# Fitting an antibody Fv to a DUF2783 protein, swap by swap

A lysine sits just past the end of a helix in our target, a DUF2783 domain-containing protein. Its long hydrocarbon stem can rest against aromatic rings while its charged tip pairs with an acid, and the starting antibody Fv offers it both.

Target sequence: MPGITDPDELKFLESVFEEACRVSKVSRDSPEAENMALKLMLLHQSGVDDRGQLLEATIALADPDADQG

Starting Fv: VH: EVQLVQSGAEVKKPGSSVKVSCKASGYTFSSSYMSWVRQAPGQGLEWMGEIDTSNGNTYYAQKFQGRVTITADESTSTAYMELSSLRSEDTAVYYCARDGDFGVPALAYWGQGTLVTVSS VL: NFMLTQPHSVSESPGKTVTISCTRSSGNSGIYGVQWYQQRPGSAPTTVIYRSNKRPSGVPDRFSGSIDSSSNSASLTISGLKTEDEADYYCQSYDDSLGRYVFGGGTKLTVL

That lysine is K25. Binder residues carry a VH or VL label, unlabelled residues belong to the target, and numbering runs sequentially along each chain. Each round tests one or more swaps against the template, the best design so far. All structures and binding outcomes here come from computation, and none has been measured.

## Round 1: VH S32N+E50W

VH S32, in CDR-H1, hydrogen-bonds to the K25 backbone and, through its own backbone, to S27. VH E50, in CDR-H2, forms salt bridges with R22 and K25. The swaps are predicted to destabilize the complex severely, and no reliable pose emerges. Replacing an acid between positive charges with a bulky neutral ring is a likely cause, though the asparagine may contribute.

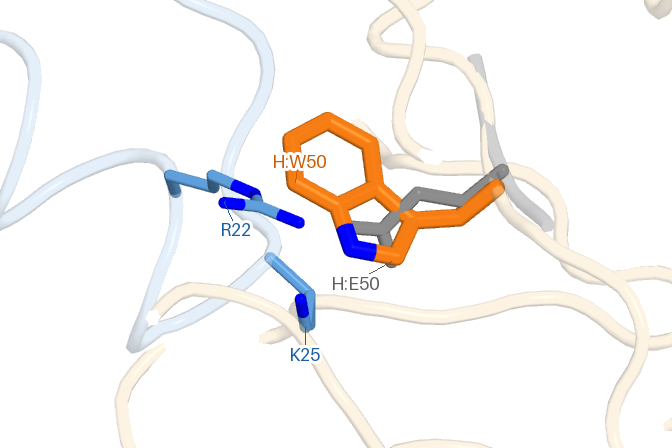
VH E50W overlaid on the template pose near R22 and K25, with the old side chain gray, the new one orange and target residues blue. In every panel, a dashed line is a polar contact in that particular model; a bond that most other predictions lack is treated as absent in the text.

## Round 2: VH D52N + VL S29V

VH D52, in CDR-H2, hydrogen-bonds to S27 and the R28 backbone, while VL S29, in CDR-L1, has no lasting contact. The modelled interaction gets much weaker, and the pose is uncertain. Asparagine turns an acceptor oxygen into a donor group, which may upset bonding to the target loop, but neither swap is tested alone.

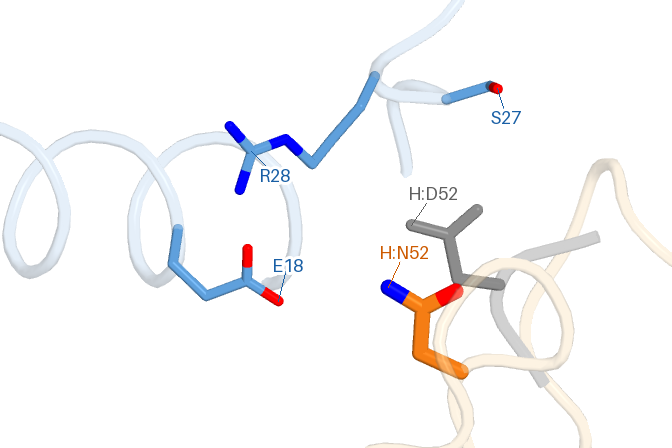
VH D52N with target E18, S27 and R28.

## Round 3: VH D52W

The same aspartate, lying against S27, now becomes tryptophan. This is computed to be unfavorable, with no dependable placement of the Fv. A large ring probably cannot reproduce the close polar fit of a short acid.

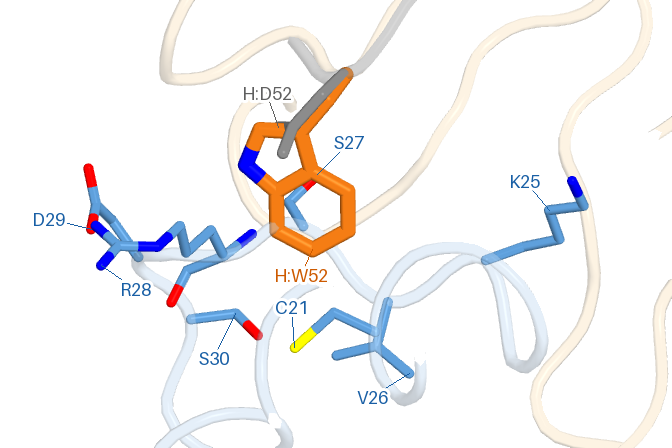
VH D52W overlaid on the template pose, with target C21 and K25 through S30.

## Round 4: VH D99E + VL I31L

VH D99, in CDR-H3, rests against K25, and VL I31, in CDR-L1, against E56. Together the swaps are predicted to destabilize the complex greatly. No trustworthy pose shows why, although extra length or shifted branching could spoil a snug fit.

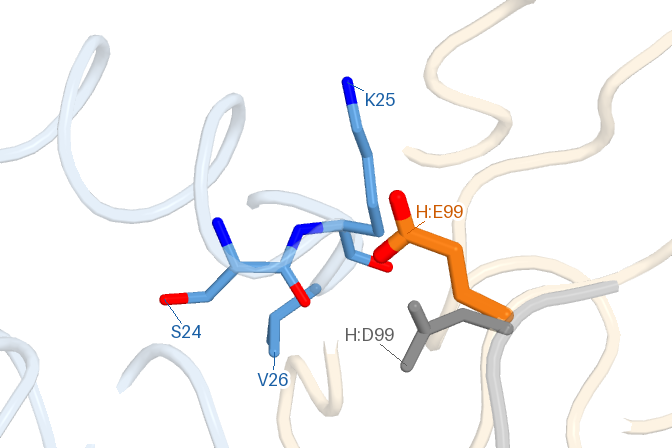
VH D99E overlaid on the template pose beside S24, K25 and V26.

## Round 5: VL G99S

VL G99, in CDR-L3, makes a backbone hydrogen bond to R22. With serine, the modelled interaction gets stronger, and this variant becomes the template.

The backbone bond survives and the new hydroxyl reaches E19, a plausible source of the gain. The pose also shifts: VH D99 forms a salt bridge with K25, VH Y33 bonds to the V26 backbone and VH S54 to S27, while VH S30, S31 and S32 lose their backbone bonds to S27.

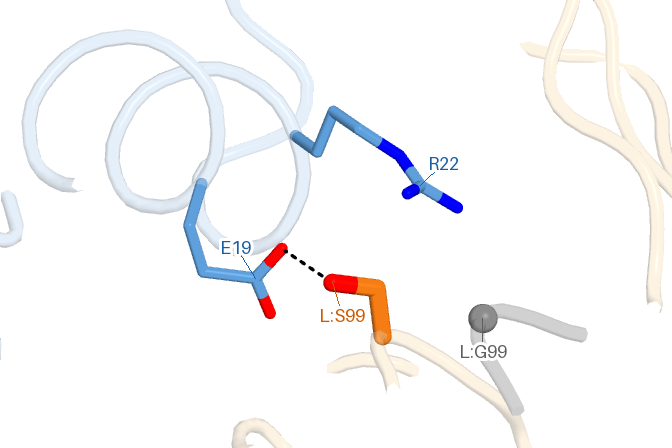
VL G99S with target E19 and R22.

## Round 6: VH Y59E + VL S97D+S99R

VH Y59, in CDR-H2, leans on R22. In CDR-L3, VL S97 has no regular partner, and VL S99 bonds to E19 and R22. The combination is computed to be highly unfavorable.

Neither new acid finds a stable contact, and VL R99 puts a positive charge next to R22. The Fv moves, breaking the salt bridges from VH E50 to R22 and from VH D99 to K25. Repulsion and the missing ring may both matter.

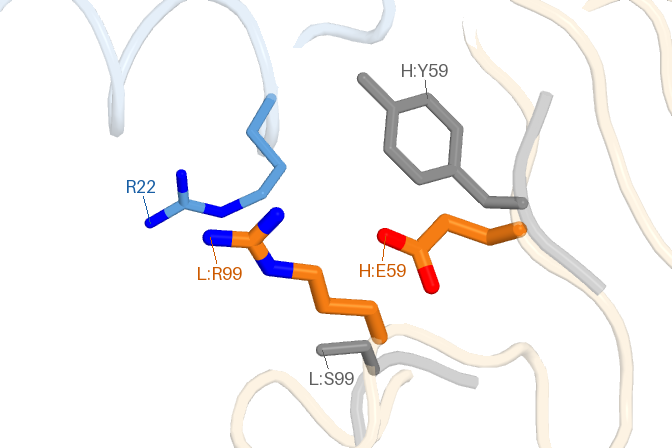
VL S99R and VH Y59E around R22, with the old binder overlaid on the new pose.

## Round 7: VL D96S

VL D96, in CDR-L3, contacts E19 and L55, and its backbone bonds to target R51. Serine is predicted to destabilize the complex sharply, leaving the binding geometry unresolved. In this template, the aspartate may help seat the loop against the helices.

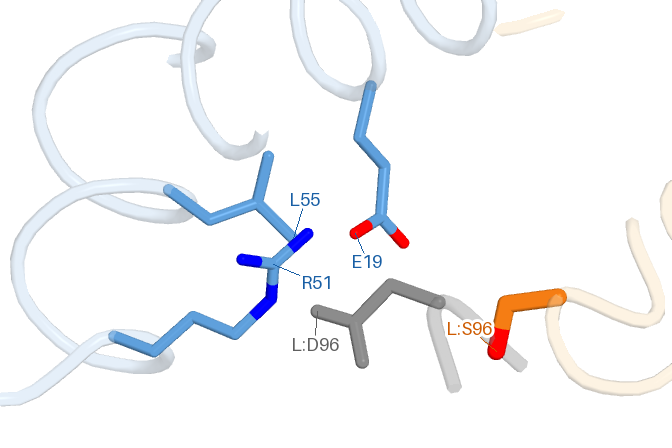
VL D96S with target E19, R51 and L55.

## Round 8: VH V104Y + VL Y50H

VH V104, in CDR-H3, grazes V23 and L61. The framework residue VL Y50 lies against P64 and hydrogen-bonds to D65. The modelled interaction becomes far weaker, without a settled pose. Tyrosine could crowd CDR-H3, or the shorter histidine could fail to reach D65.

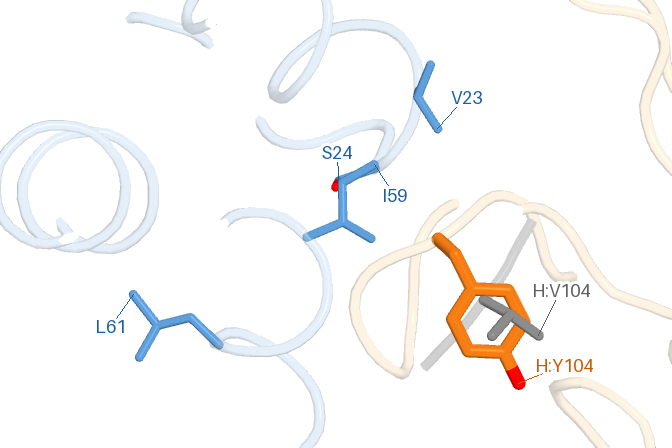
VH V104Y with target V23, S24, I59 and L61.

## Round 9: VL G30R

VL G30, in CDR-L1, makes no persistent contact with the target. Arginine here is computed to be very unfavorable. The Fv cannot be placed with confidence, so contacts offer no explanation. Perhaps the loop, in this setting, struggles to accommodate a long side chain.

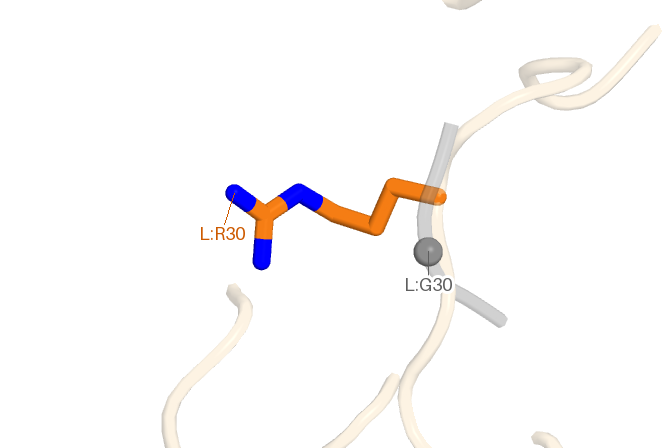
VL G30R, with no target residue near enough to draw.

## Round 10: VH S54N+V104N + VL G30R

VH S54, in CDR-H2, hydrogen-bonds to S27, VH V104 brushes V23 and L61, and VL G30 has no steady partner. The trio is predicted to stabilize the complex substantially and is carried forward.

VH N54 keeps the bond to S27 and also nestles against it, VH N104 skims S24, and VL R30 forms a salt bridge with E56. In the shifted pose, VH S35 bonds to K25 and VL I31 meets G52 and L55, while losses include the VH D99 salt bridge. Since the arginine fares badly alone, the VH swaps may permit a pose that suits it, but no single swap can take the credit.

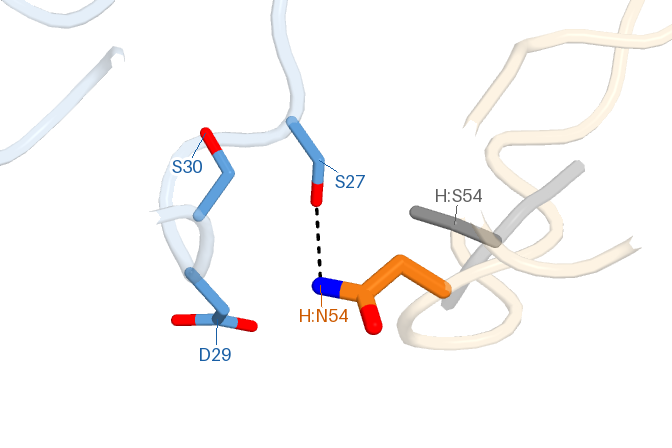
VH S54N with target S27, D29 and S30.

## Round 11: VL Y32R

VL Y32, in CDR-L1, now hydrogen-bonds to E19 and lays its ring against E19, V23 and L55. The modelled interaction weakens drastically with arginine, and no clear pose forms. Arginine could in principle pair with E19, but it is probably a poor cover for the hydrophobic V23 and L55.

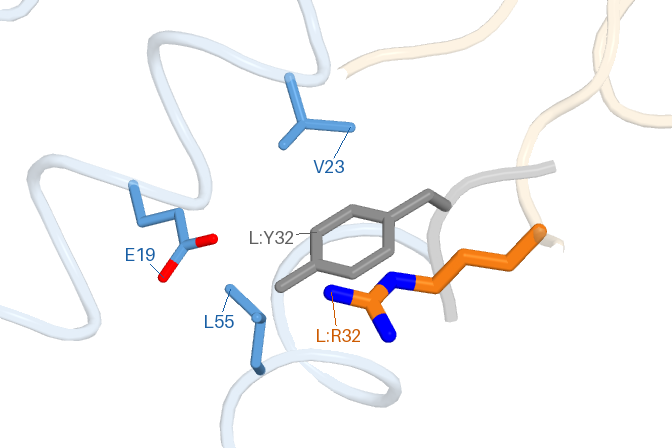
VL Y32R overlaid on the template pose near E19, V23 and L55.

## Round 12: VL Y32F

This swap keeps the ring of VL Y32 and removes the hydroxyl that bonds to E19. It is computed to be strongly unfavorable.

The pose changes, and phenylalanine ends up against E56 and I59. VL Y94 picks up bonds to E19 and R22, but VH S35 lets go of K25 and VH D52 of S27. The hydroxyl appears to help hold the whole interface in register.

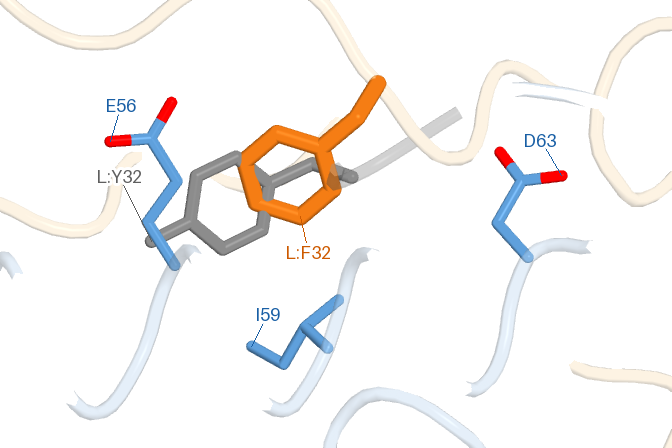
VL Y32F near E56, I59 and D63, with the old binder overlaid on the new pose.

## Round 13: VH Y59F + VL Y32L

VH Y59 rests on R22, and VL Y32 spans E19, V23 and L55. Replacing both is predicted to destabilize the complex markedly.

VH F59 still contacts R22, but VL L32 touches only E56, and the bonds from VH S35 to K25 and VH D52 to S27 vanish again. The resemblance to round 12 points toward the loss of VL Y32, without clearing the VH swap.

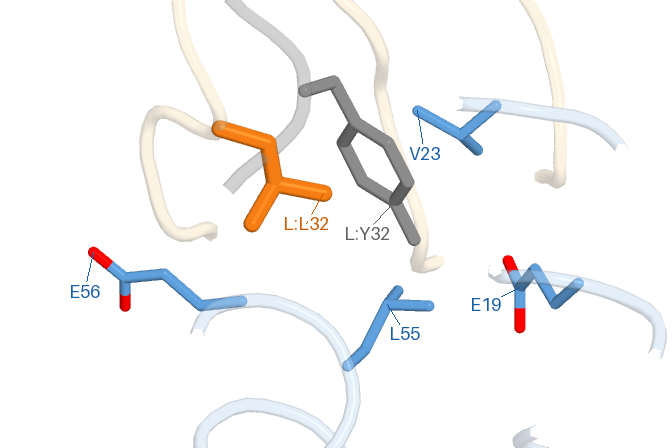
VL Y32L with target E19, V23, L55 and E56.

## Round 14: VL S29I+D96S

VL S29 has no consistent contact, and VL D96 now only grazes E19. The pair is computed to be favorable and becomes the template.

VL I29 finds no lasting partner, VL S96 remains marginal, and nearby VL I31 gains contact with E56. These contacts explain little. VL D96S may be acceptable now, unlike in round 7, because the aspartate is already less engaged or because the isoleucine compensates.

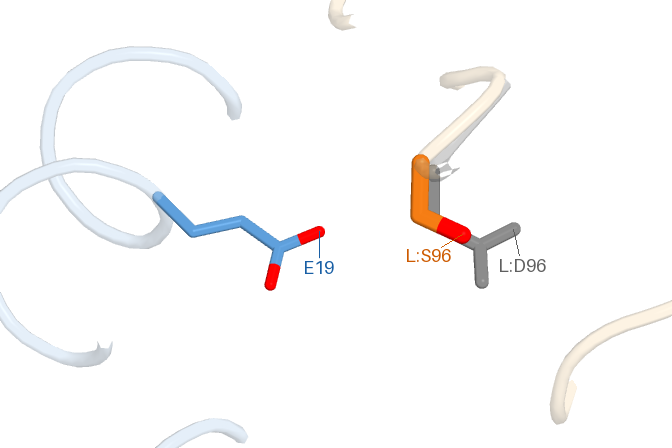
VL D96S with target E19.

## Round 15: VL R51H

VL R51, in CDR-L2, hydrogen-bonds to the I59 backbone and lies alongside D63. The modelled interaction gets weaker with histidine.

The D63 contact remains, but the backbone bond goes, probably because histidine lacks the reach. Meanwhile K25 trades its bond to VH S35 for a salt bridge with VH D99 and contact with VH P105.

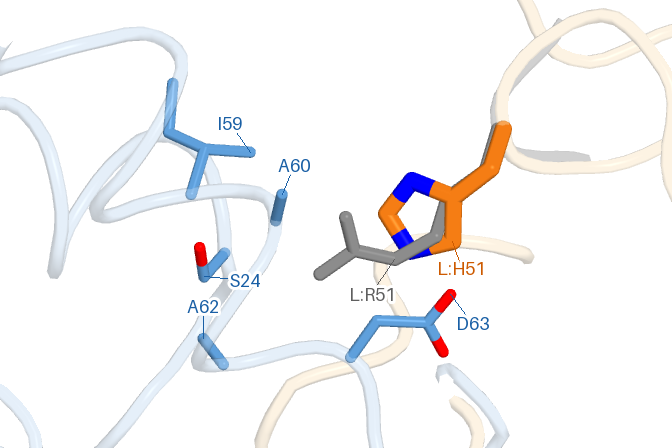
VL R51H with target S24, I59, A60, A62 and D63.

## Round 16: VH E50W+Y59W

VH E50 pairs with the charges of R22 and K25, and VH Y59 flanks R22. The tryptophans are predicted to destabilize the complex heavily, and no credible pose results. As in round 1, lost charge pairing and added bulk are likely causes, though VH E50W is never tested alone.

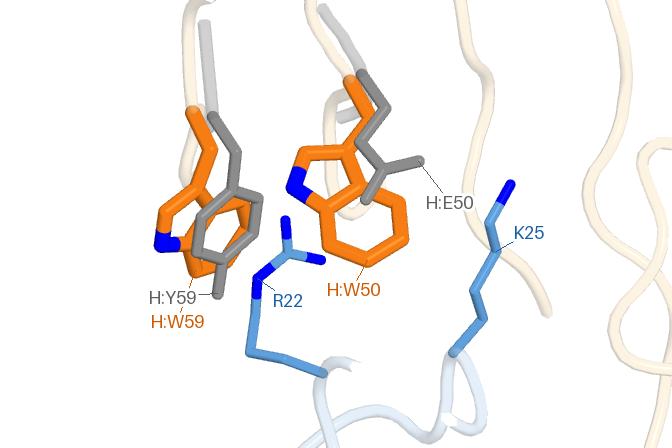
VH E50W+Y59W overlaid on the template pose beside R22 and K25.

## The final design: VH S54N+V104N + VL S29I+G30R+D96S+G99S

The best design is the round 14 variant, which also carries the swaps from rounds 5 and 10. Its interface is modelled with confidence, and its predicted interaction is far stronger than that of the starting Fv.

Final Fv: VH: EVQLVQSGAEVKKPGSSVKVSCKASGYTFSSSYMSWVRQAPGQGLEWMGEIDTNNGNTYYAQKFQGRVTITADESTSTAYMELSSLRSEDTAVYYCARDGDFGNPALAYWGQGTLVTVSS VL: NFMLTQPHSVSESPGKTVTISCTRSSGNIRIYGVQWYQQRPGSAPTTVIYRSNKRPSGVPDRFSGSIDSSSNSASLTISGLKTEDEADYYCQSYDSSLSRYVFGGGTKLTVL

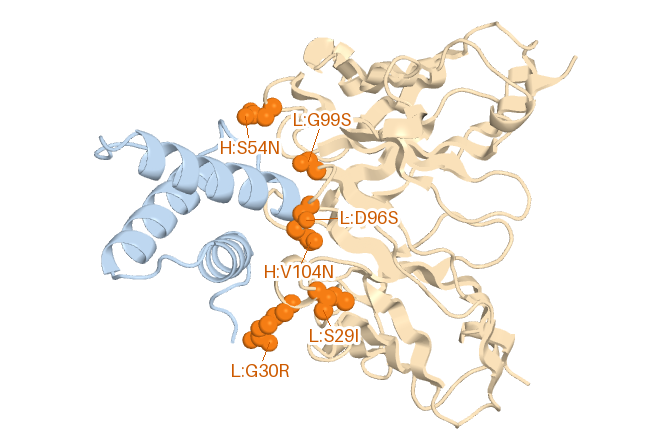
The whole final complex, target pale blue and binder pale orange, with side chains that differ from the start as orange spheres.

## What this target wants

Around R22 and K25, the predictions favor an acid framed by aromatic rings. VH E50 pairs with both charges, VH Y33 and VL Y101 line K25, and VH Y59 and VL Y94 flank R22. The S27 loop suits compact polar side chains, such as VH D52 and VH N54.

On the helices, the clearest computed preference is tyrosine at VL 32, with a ring for V23 and L55 and a hydroxyl for E19. VL I31 adds hydrophobic contact. Long basic side chains suit the acidic edge, with VL R30 by E56 and VL R51 and VL K54 by D63.

The predictions argue against tryptophan at VH 50 or 52, a positive charge beside R22, histidine at VL 51 and loss of the VL Y32 hydroxyl. They also favor judging a swap in context: VL G30R and VL D96S are each computed to be very unfavorable alone on an earlier template, yet both belong to the best design.